The target is a DUF7718 domain-containing protein from an unclassified Candidatus Micrarchaeota organism.

Target sequence: MEKKKGKIVVSDGAIIHWEKEFAGRPPKMVGFSVSLVASGLKGGPCVWRADTSHGFAHEHQEWNGLRIPLRGKDYNKLYENCLEKISENHRRYMELFKEKRQEK

Starting nanobody (VHH), numbered sequentially along the chain: QVQLQESGGGLVQPGGSLRLSCAASGFTFSSYGMSWVRQAPGEGREWVSDINSFDDDTYYADSVKGRFTIARDNVKNTLYLLMDSLKSDDTAVYYCARIFLTSTGNQYKIKYHWGQGTQVTVSS

Predicted starting complex, target first:
Amino acid sequence: MEKKKGKIVVSDGAIIHWEKEFAGRPPKMVGFSVSLVASGLKGGPCVWRADTSHGFAHEHQEWNGLRIPLRGKDYNKLYENCLEKISENHRRYMELFKEKRQEK
Amino acid sequence: QVQLQESGGGLVQPGGSLRLSCAASGFTFSSYGMSWVRQAPGEGREWVSDINSFDDDTYYADSVKGRFTIARDNVKNTLYLLMDSLKSDDTAVYYCARIFLTSTGNQYKIKYHWGQGTQVTVSS
Repeated sequence: MEKKKGKIVVSDGAIIHWEKEFAGRPPKMVGFSVSLVASGLKGGPCVWRADTSHGFAHEHQEWNGLRIPLRGKDYNKLYENCLEKISENHRRYMELFKEKRQEK
Repeated sequence: QVQLQESGGGLVQPGGSLRLSCAASGFTFSSYGMSWVRQAPGEGREWVSDINSFDDDTYYADSVKGRFTIARDNVKNTLYLLMDSLKSDDTAVYYCARIFLTSTGNQYKIKYHWGQGTQVTVSS
């Protein structure tokens, strides 16, 4: 079992954290996590994430509390799709989260 | 060989309208999020608008909300920016951009393929 981790700094107040886990021969991705963290807000809250923590891939939208299953069994493709999704939407997700926070 | 070619810029009076186009080739256009970014003289680049590749949802900088509309045509492989109620502060070179991830070693970076840009000048 091998784990890899990293960060992508998208702005002064936003960081993407990613993790990948591999097992077997040949190595196969058996888990991943991708998180958008609002590092410029108090507490560094997670704004959005996609992960496999319950044995299947799913997305969490922290501004509305929705949990959305991600279809497919190929974790490499799902992981790459999740990275692309957050790279295209990080500004929108940050704003949705900030707007929800201001309503409280 | 990603290629992005903007067009539709020009000189317009305040309050006027323009439609910018960005013809895309060399990649599967419908699979990528796209952005408009502008650069005024002597300034850094300023993000204007995003459209994603998943459900075509859009988002705008506060400075252009309600005046600009981003749209895409996945059949014609063309990105658009419809600009209304133009102001002198909108004067800039406008670039369309394709968002992508690259890795070198174990580091990922968000990168952009930029077009050539099209000049928009709002002047009375």

No experiment stands behind the structures or binding outcomes described here; all are predictions.

## Variant 1: positions 57 and 110

The binder takes D57->S in CDR2 and I110->L in CDR3, and comes out ahead of the starting design in the prediction. Serine gives up a salt bridge to target R92 but still rests against it. Leucine keeps the contacts with target V10 and S87 while losing I8. The salt bridge therefore seems dispensable, although these losses do not explain the gain. Both mutations are carried forward.

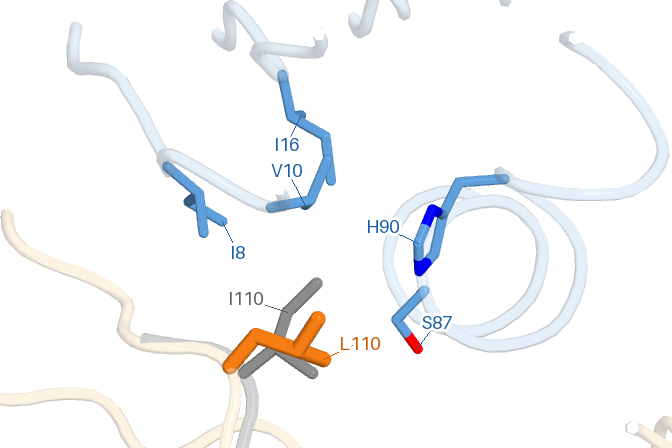
I110->L, with the old side chain in gray, the new one in orange, and target I8, V10, I16, S87 and H90 in blue. Throughout, dashed lines are the polar contacts of just the one model drawn; only those that persist from model to model count as bonds in the text.

## Variant 2: positions 31, 59 and 106

Together, S31->D in CDR1, Y59->F in CDR2 and N106->D in CDR3 come out ahead of the best design so far. Binder D106 adds a salt bridge to the existing contact with K4, on a target strand. F59 still lies against target R91, R92 and E95, but lacks the hydroxyl that hydrogen-bonded to E95. Position 31 only grazes target E88 either way. The new charge pair is a plausible source of the gain, though it is not tested alone. All three mutations are kept.

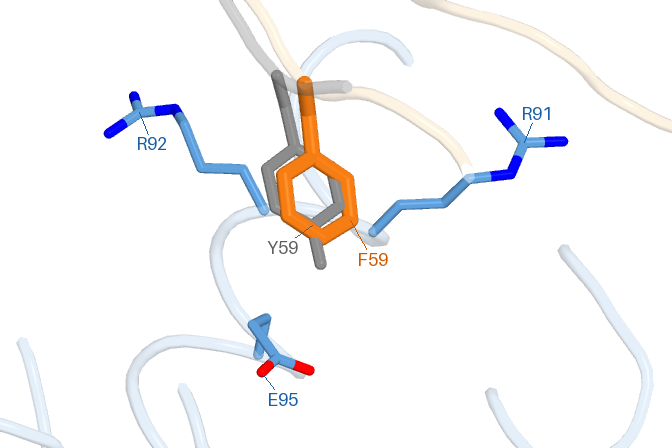
Y59->F beside target R91, R92 and E95.

## Variant 3: positions 33 and 99

With G33->R in CDR1 and I99->V in CDR3, the binder falls far behind in the prediction. In the best design so far, the backbone of G33 hydrogen-bonds to target E88, and I99 touches target S87. The variant has no reliable placement on the target, so any explanation is an inference: arginine may not fit where glycine approaches the helix, and the shorter valine may lose packing. Neither mutation is kept.

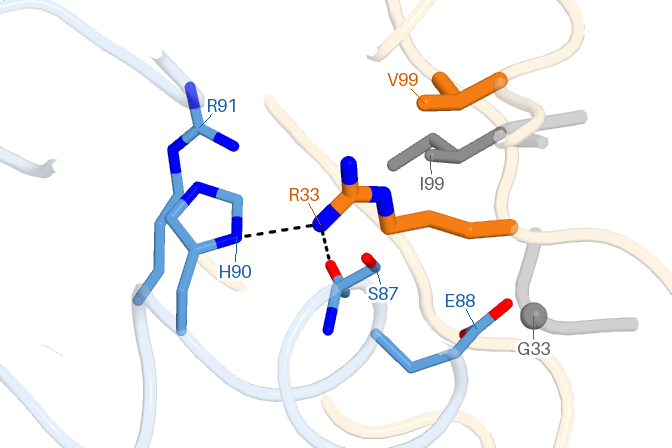
G33->R and I99->V near target S87, E88, H90 and R91.

## Variant 4: positions 50, 52 and 99

Combining D50->F and N52->R in CDR2 with I99->Y in CDR3 puts the variant far behind. Beforehand, binder D50 forms a salt bridge with target R91, N52 hydrogen-bonds to target N89, and I99 meets target S87. The new complex is too uncertain to read. Phenylalanine cannot replace the charge pair, and all three substitutes are bulkier, so lost polar bonds and crowding could both contribute. The set is discarded.

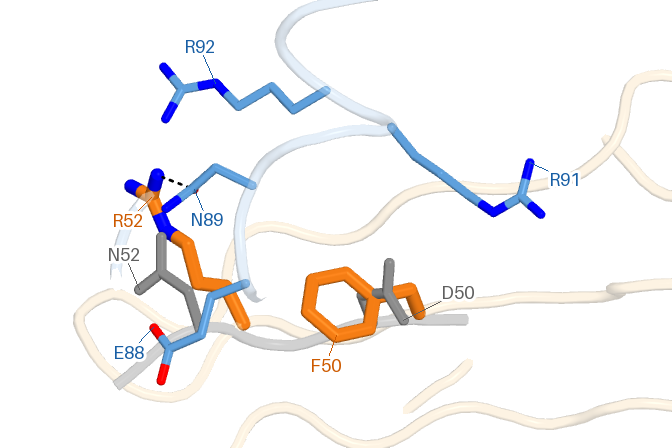
N52->R and D50->F with target E88, N89, R91 and R92.

## Variant 5: positions 33 and 53

The pair G33->A in CDR1 and S53->R in CDR2 comes out far behind and is dropped. Both original residues hold target E88, G33 through a backbone hydrogen bond and S53 through backbone and side-chain hydrogen bonds. Arginine might seem a natural partner for glutamate, yet no dependable complex emerges. Close approach by small residues may matter more here than opposite charge.

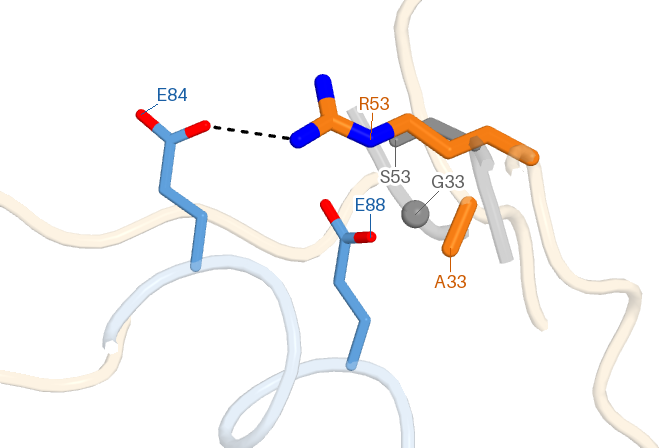
S53->R and G33->A near target E84 and E88.

## Variant 6: positions 54 and 57

Two CDR2 mutations, F54->I and S57->F, leave the binder far behind in the prediction. The F54 ring had covered target N81, E84, K85 and E88, while S57 sat against target R92. Their replacements cannot be positioned with confidence. A branched isoleucine may cover the helix less well than a flat ring, or phenylalanine may be too large at 57. The design retains F54 and S57.

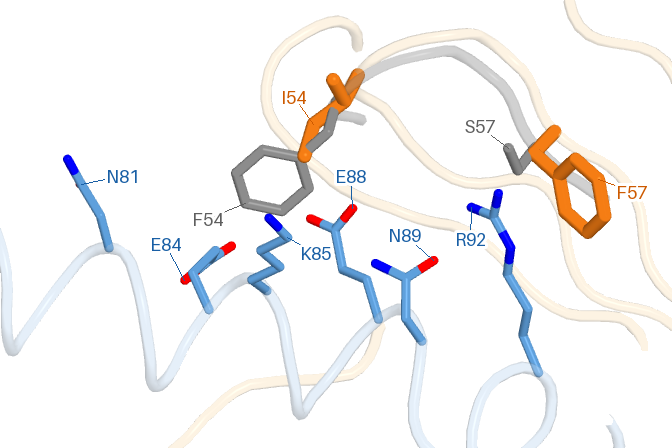
F54->I and S57->F along target N81, E84, K85, E88, N89 and R92.

## Variant 7: positions 52 and 101

When N52->T in CDR2 accompanies L101->F in CDR3, the variant comes out far behind. Binder N52 had both touched and hydrogen-bonded to target N89, and L101 had made a hydrophobic contact with target L83. The model offers no trustworthy new contacts. Threonine may be too short to stand in for the amide, and phenylalanine may overfill the leucine's space. Both are set aside.

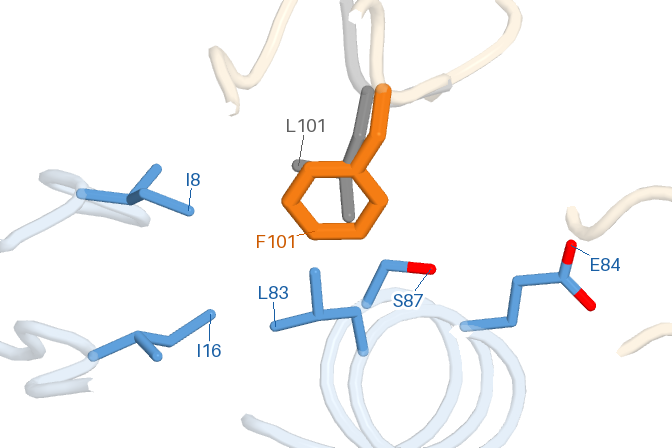
L101->F among target I8, I16, L83, E84 and S87.

## Variant 8: positions 54 and 101

This variant carries F54->Y in CDR2 and L101->I in CDR3, and it comes out behind. Tyrosine hydrogen-bonds to the backbone of target N81 and K85, but its packing shrinks to K85, leaving N81, E84 and E88. Isoleucine keeps target L83 and adds I8 and S87. The hydroxyl may draw the ring from a better seat, though the two mutations are not separated. New contacts need not make a better design, and neither mutation is adopted.

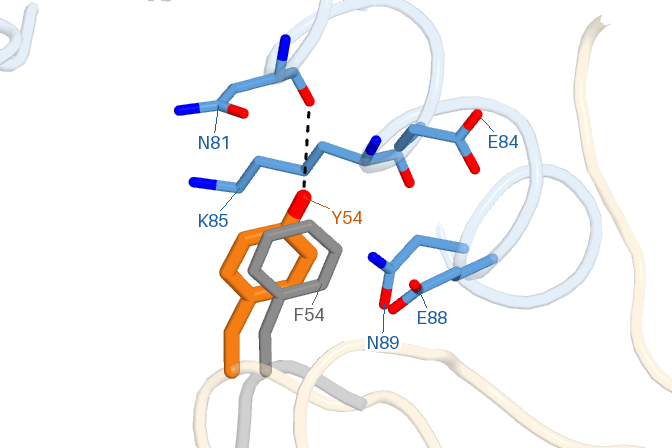
F54->Y beside target N81, E84, K85, E88 and N89.

## Variant 9: position 59

On its own, the CDR2 reversion F59->Y comes out ahead in the prediction. Either ring lies against target R91, R92 and E95, so the visible changes are elsewhere. Binder framework residue K65 gains a salt bridge to target E95, and binder Y108 gains a hydrogen bond to target E80, while binder D62 comes near the like charge of E95. A small shift in the binder's seating may be responsible. Tyrosine is kept, and the result suggests that variant 2 advanced despite its phenylalanine.

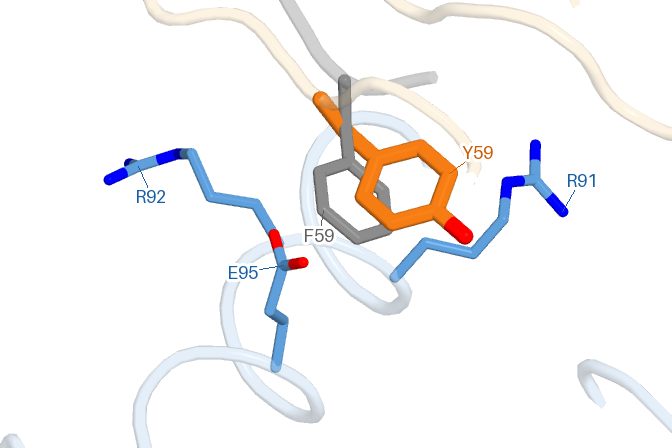
F59->Y against target R91, R92 and E95.

## Variant 10: positions 53, 108 and 112

S53->K in CDR2, with Y108->F and Y112->E in CDR3, lands far behind the best design so far. Previously, S53 hydrogen-bonded to target E88, Y108 touched target I8 and L83 and hydrogen-bonded to E80, and Y112 brushed target H90 and R91. The variant's binding geometry is unresolved. As in variant 5, a long basic residue replaces S53, which makes it a suspect, but the CDR3 changes could also matter. None is retained.

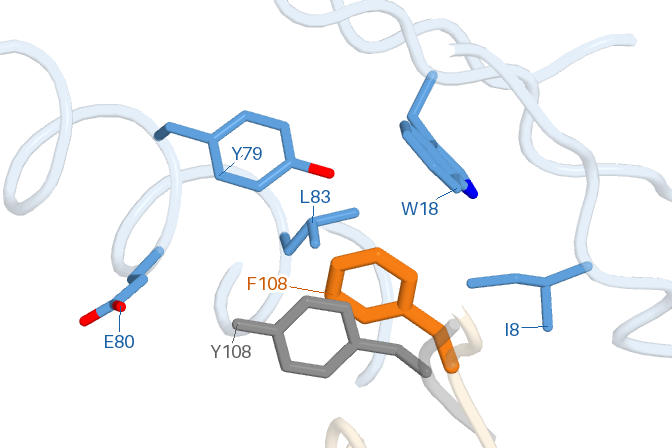
Y108->F with target I8, W18, Y79, E80 and L83.

## Variant 11: positions 31 and 102

The prediction places D31->S in CDR1 plus T102->E in CDR3 behind. Position 31 still only skims target E88, and neither residue at 102 has a lasting target contact. Binder D62 is no longer close to the like charge of target E95, which should help if anything. The contacts do not explain this result, and D31 and T102 stay.

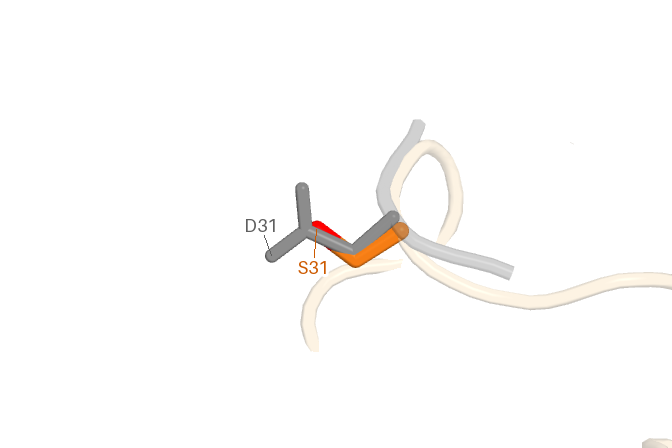
D31->S, with no target residue close enough to be drawn.

## Variant 12: positions 58 and 108

With T58->I in CDR2 and Y108->Q in CDR3, the binder comes out ahead. Position 58 remains at the fringe of target R92. Glutamine gives up the tyrosine's packing against target I8 and L83 and its hydrogen bond to E80, and only brushes I8, Y79 and L83. Meanwhile, binder I99 gains contact with target E88, and binder Y112 hydrogen-bonds to target R91. Removing the ring may let CDR3 settle against the helix, though I58 could contribute. Both mutations go forward.

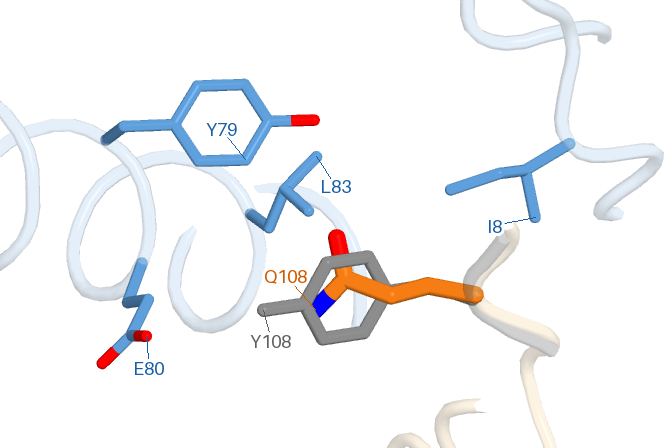
Y108->Q near target I8, Y79, E80 and L83.

## Variant 13: position 52

The single CDR2 mutation N52->D comes out far behind in the prediction. Asparagine had hydrogen-bonded to target N89, whereas aspartate yields no credible complex. The two are nearly the same size, which points to chemistry: aspartate lacks the amide's hydrogen-bond donor and brings a negative charge near target E88. Loss of this amide could also contribute to variants 4 and 7. N52 is retained.

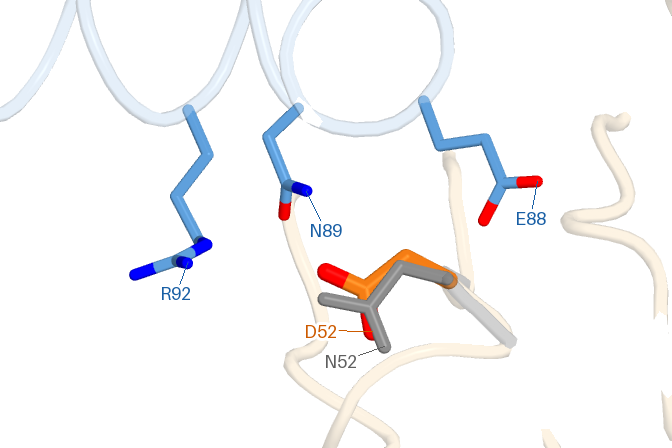
N52->D laid onto the earlier design's pose, with target E88, N89 and R92.

## Variant 14: positions 54 and 101

Introducing F54->E in CDR2 and L101->K in CDR3 sends the variant far behind. In the best design so far, F54 lies over target E84, K85 and E88, and L101 over target L83, E84 and S87. Where the new side chains would sit is uncertain. Both exchange hydrophobic surface for charge, and glutamate may be repelled by target E84 and E88. The pair is rejected.

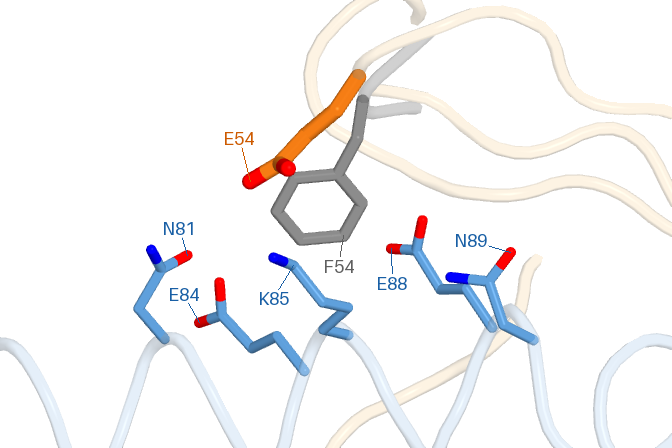
F54->E laid onto the earlier design's pose, beside target N81, E84, K85, E88 and N89.

## Variant 15: positions 59 and 106

A variant with Y59->H in CDR2 and D106->Q in CDR3 comes out behind. Histidine keeps the contacts with target R91, R92 and E95 and adds a hydrogen bond to E95. Glutamine, however, loses both the packing and the salt bridge with target K4. A salt bridge from binder K65 to target E99 also disappears, as does the contact of binder L101 with target S87. The lost charge pairs plausibly outweigh the new hydrogen bond. Y59 and D106 remain.

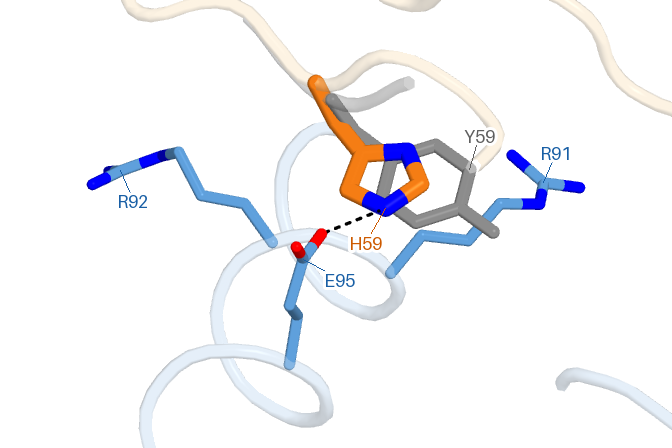
Y59->H next to target R91, R92 and E95.

## Variant 16: position 50

Made alone, D50->G in CDR2 falls far behind in the prediction. It removes the side chain that forms a salt bridge with target R91, and the binder no longer finds a well-defined position. Glycine adds no bulk, so the missing carboxylate is the likeliest cause, although extra backbone flexibility may play a part. D50 stays.

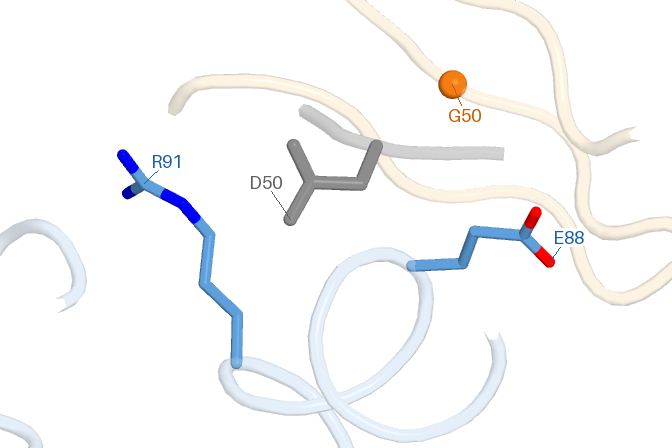
D50->G with target E88 and R91.

## Variant 17: positions 53 and 58

The CDR2 mutations S53->Y and I58->D together come out far behind, and neither is kept. S53 had hydrogen-bonded to target E88, while I58 scarcely reached target R92. The variant's own contacts cannot be assigned reliably. Arginine, lysine and tyrosine at 53 all accompany large setbacks, which suggests limited room there, though each arrives with other mutations.

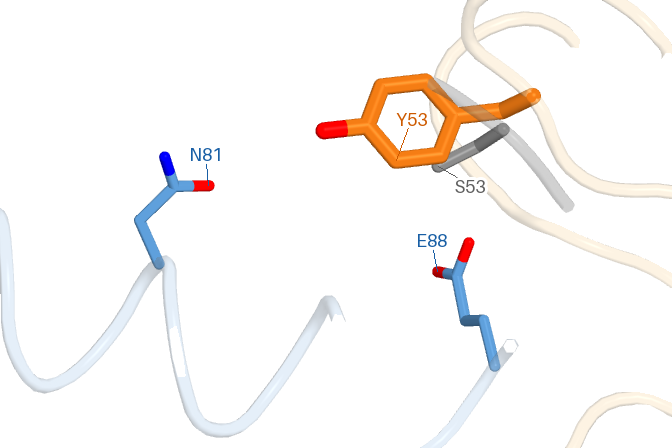
S53->Y laid onto the earlier design's pose, near target N81 and E88.

## Variant 18: positions 50 and 108

Pairing D50->W in CDR2 with Q108->M in CDR3 leaves the variant far behind. Tryptophan puts a large neutral ring in place of the acid that paired with target R91, while methionine replaces a residue only lightly touching target I8, Y79 and L83. No convincing complex is predicted. Given variant 16, losing D50 is probably enough to account for the result. Both mutations are dropped.

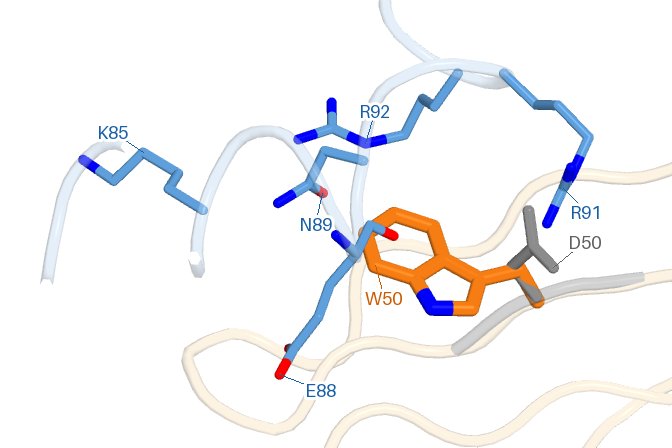
D50->W laid onto the earlier design's pose, among target K85, E88, N89, R91 and R92.

## The resulting design

Variant 12 is the best design overall and comes out far ahead of the start in the prediction, with a confidently modelled interface. It carries S31->D, D57->S, T58->I, N106->D, Y108->Q and I110->L.

Final sequence: QVQLQESGGGLVQPGGSLRLSCAASGFTFSDYGMSWVRQAPGEGREWVSDINSFDDSIYYADSVKGRFTIARDNVKNTLYLLMDSLKSDDTAVYYCARIFLTSTGDQQKLKYHWGQGTQVTVSS

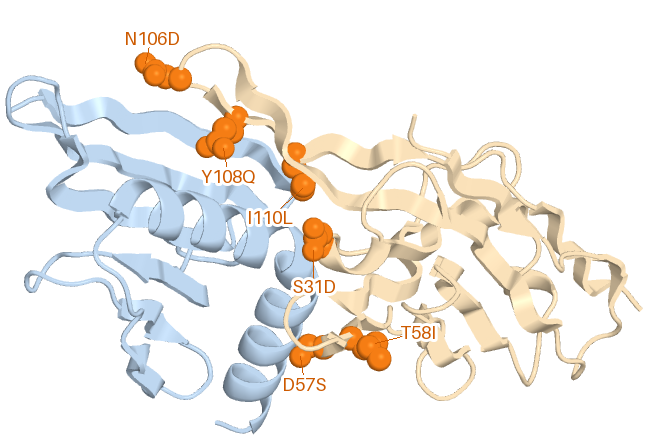
The whole final complex, with the target in pale blue, the binder in pale orange and side chains that differ from the start as orange spheres.

## What this target wants from a binder

The predictions favor compact, closely matched partners for the target's helical residues E88, N89 and R91. The clearest evidence, from single mutations, supports an acid at binder position 50 to pair with R91 and a neutral amide at 52 to hydrogen-bond with N89. Combined mutations suggest that binder G33 and S53 should stay small to hold E88.

Around this polar center, the favored binder packs against the target with F54 and Y59, the latter preferred to phenylalanine, and with aliphatic I99, L101 and L110. Binder D106 pairs with target K4, binder K65 with target E95 and E99, and binder Y112 hydrogen-bonds to target R91. Neither an acid at 57 nor a ring at 108 appears necessary.

The predictions argue against removing the charge at binder position 50 or adding one at 52. With less certainty about each individual mutation, they also disfavor enlarging 33 or 53 and replacing F54 and L101, whether with charged residues or with close relatives.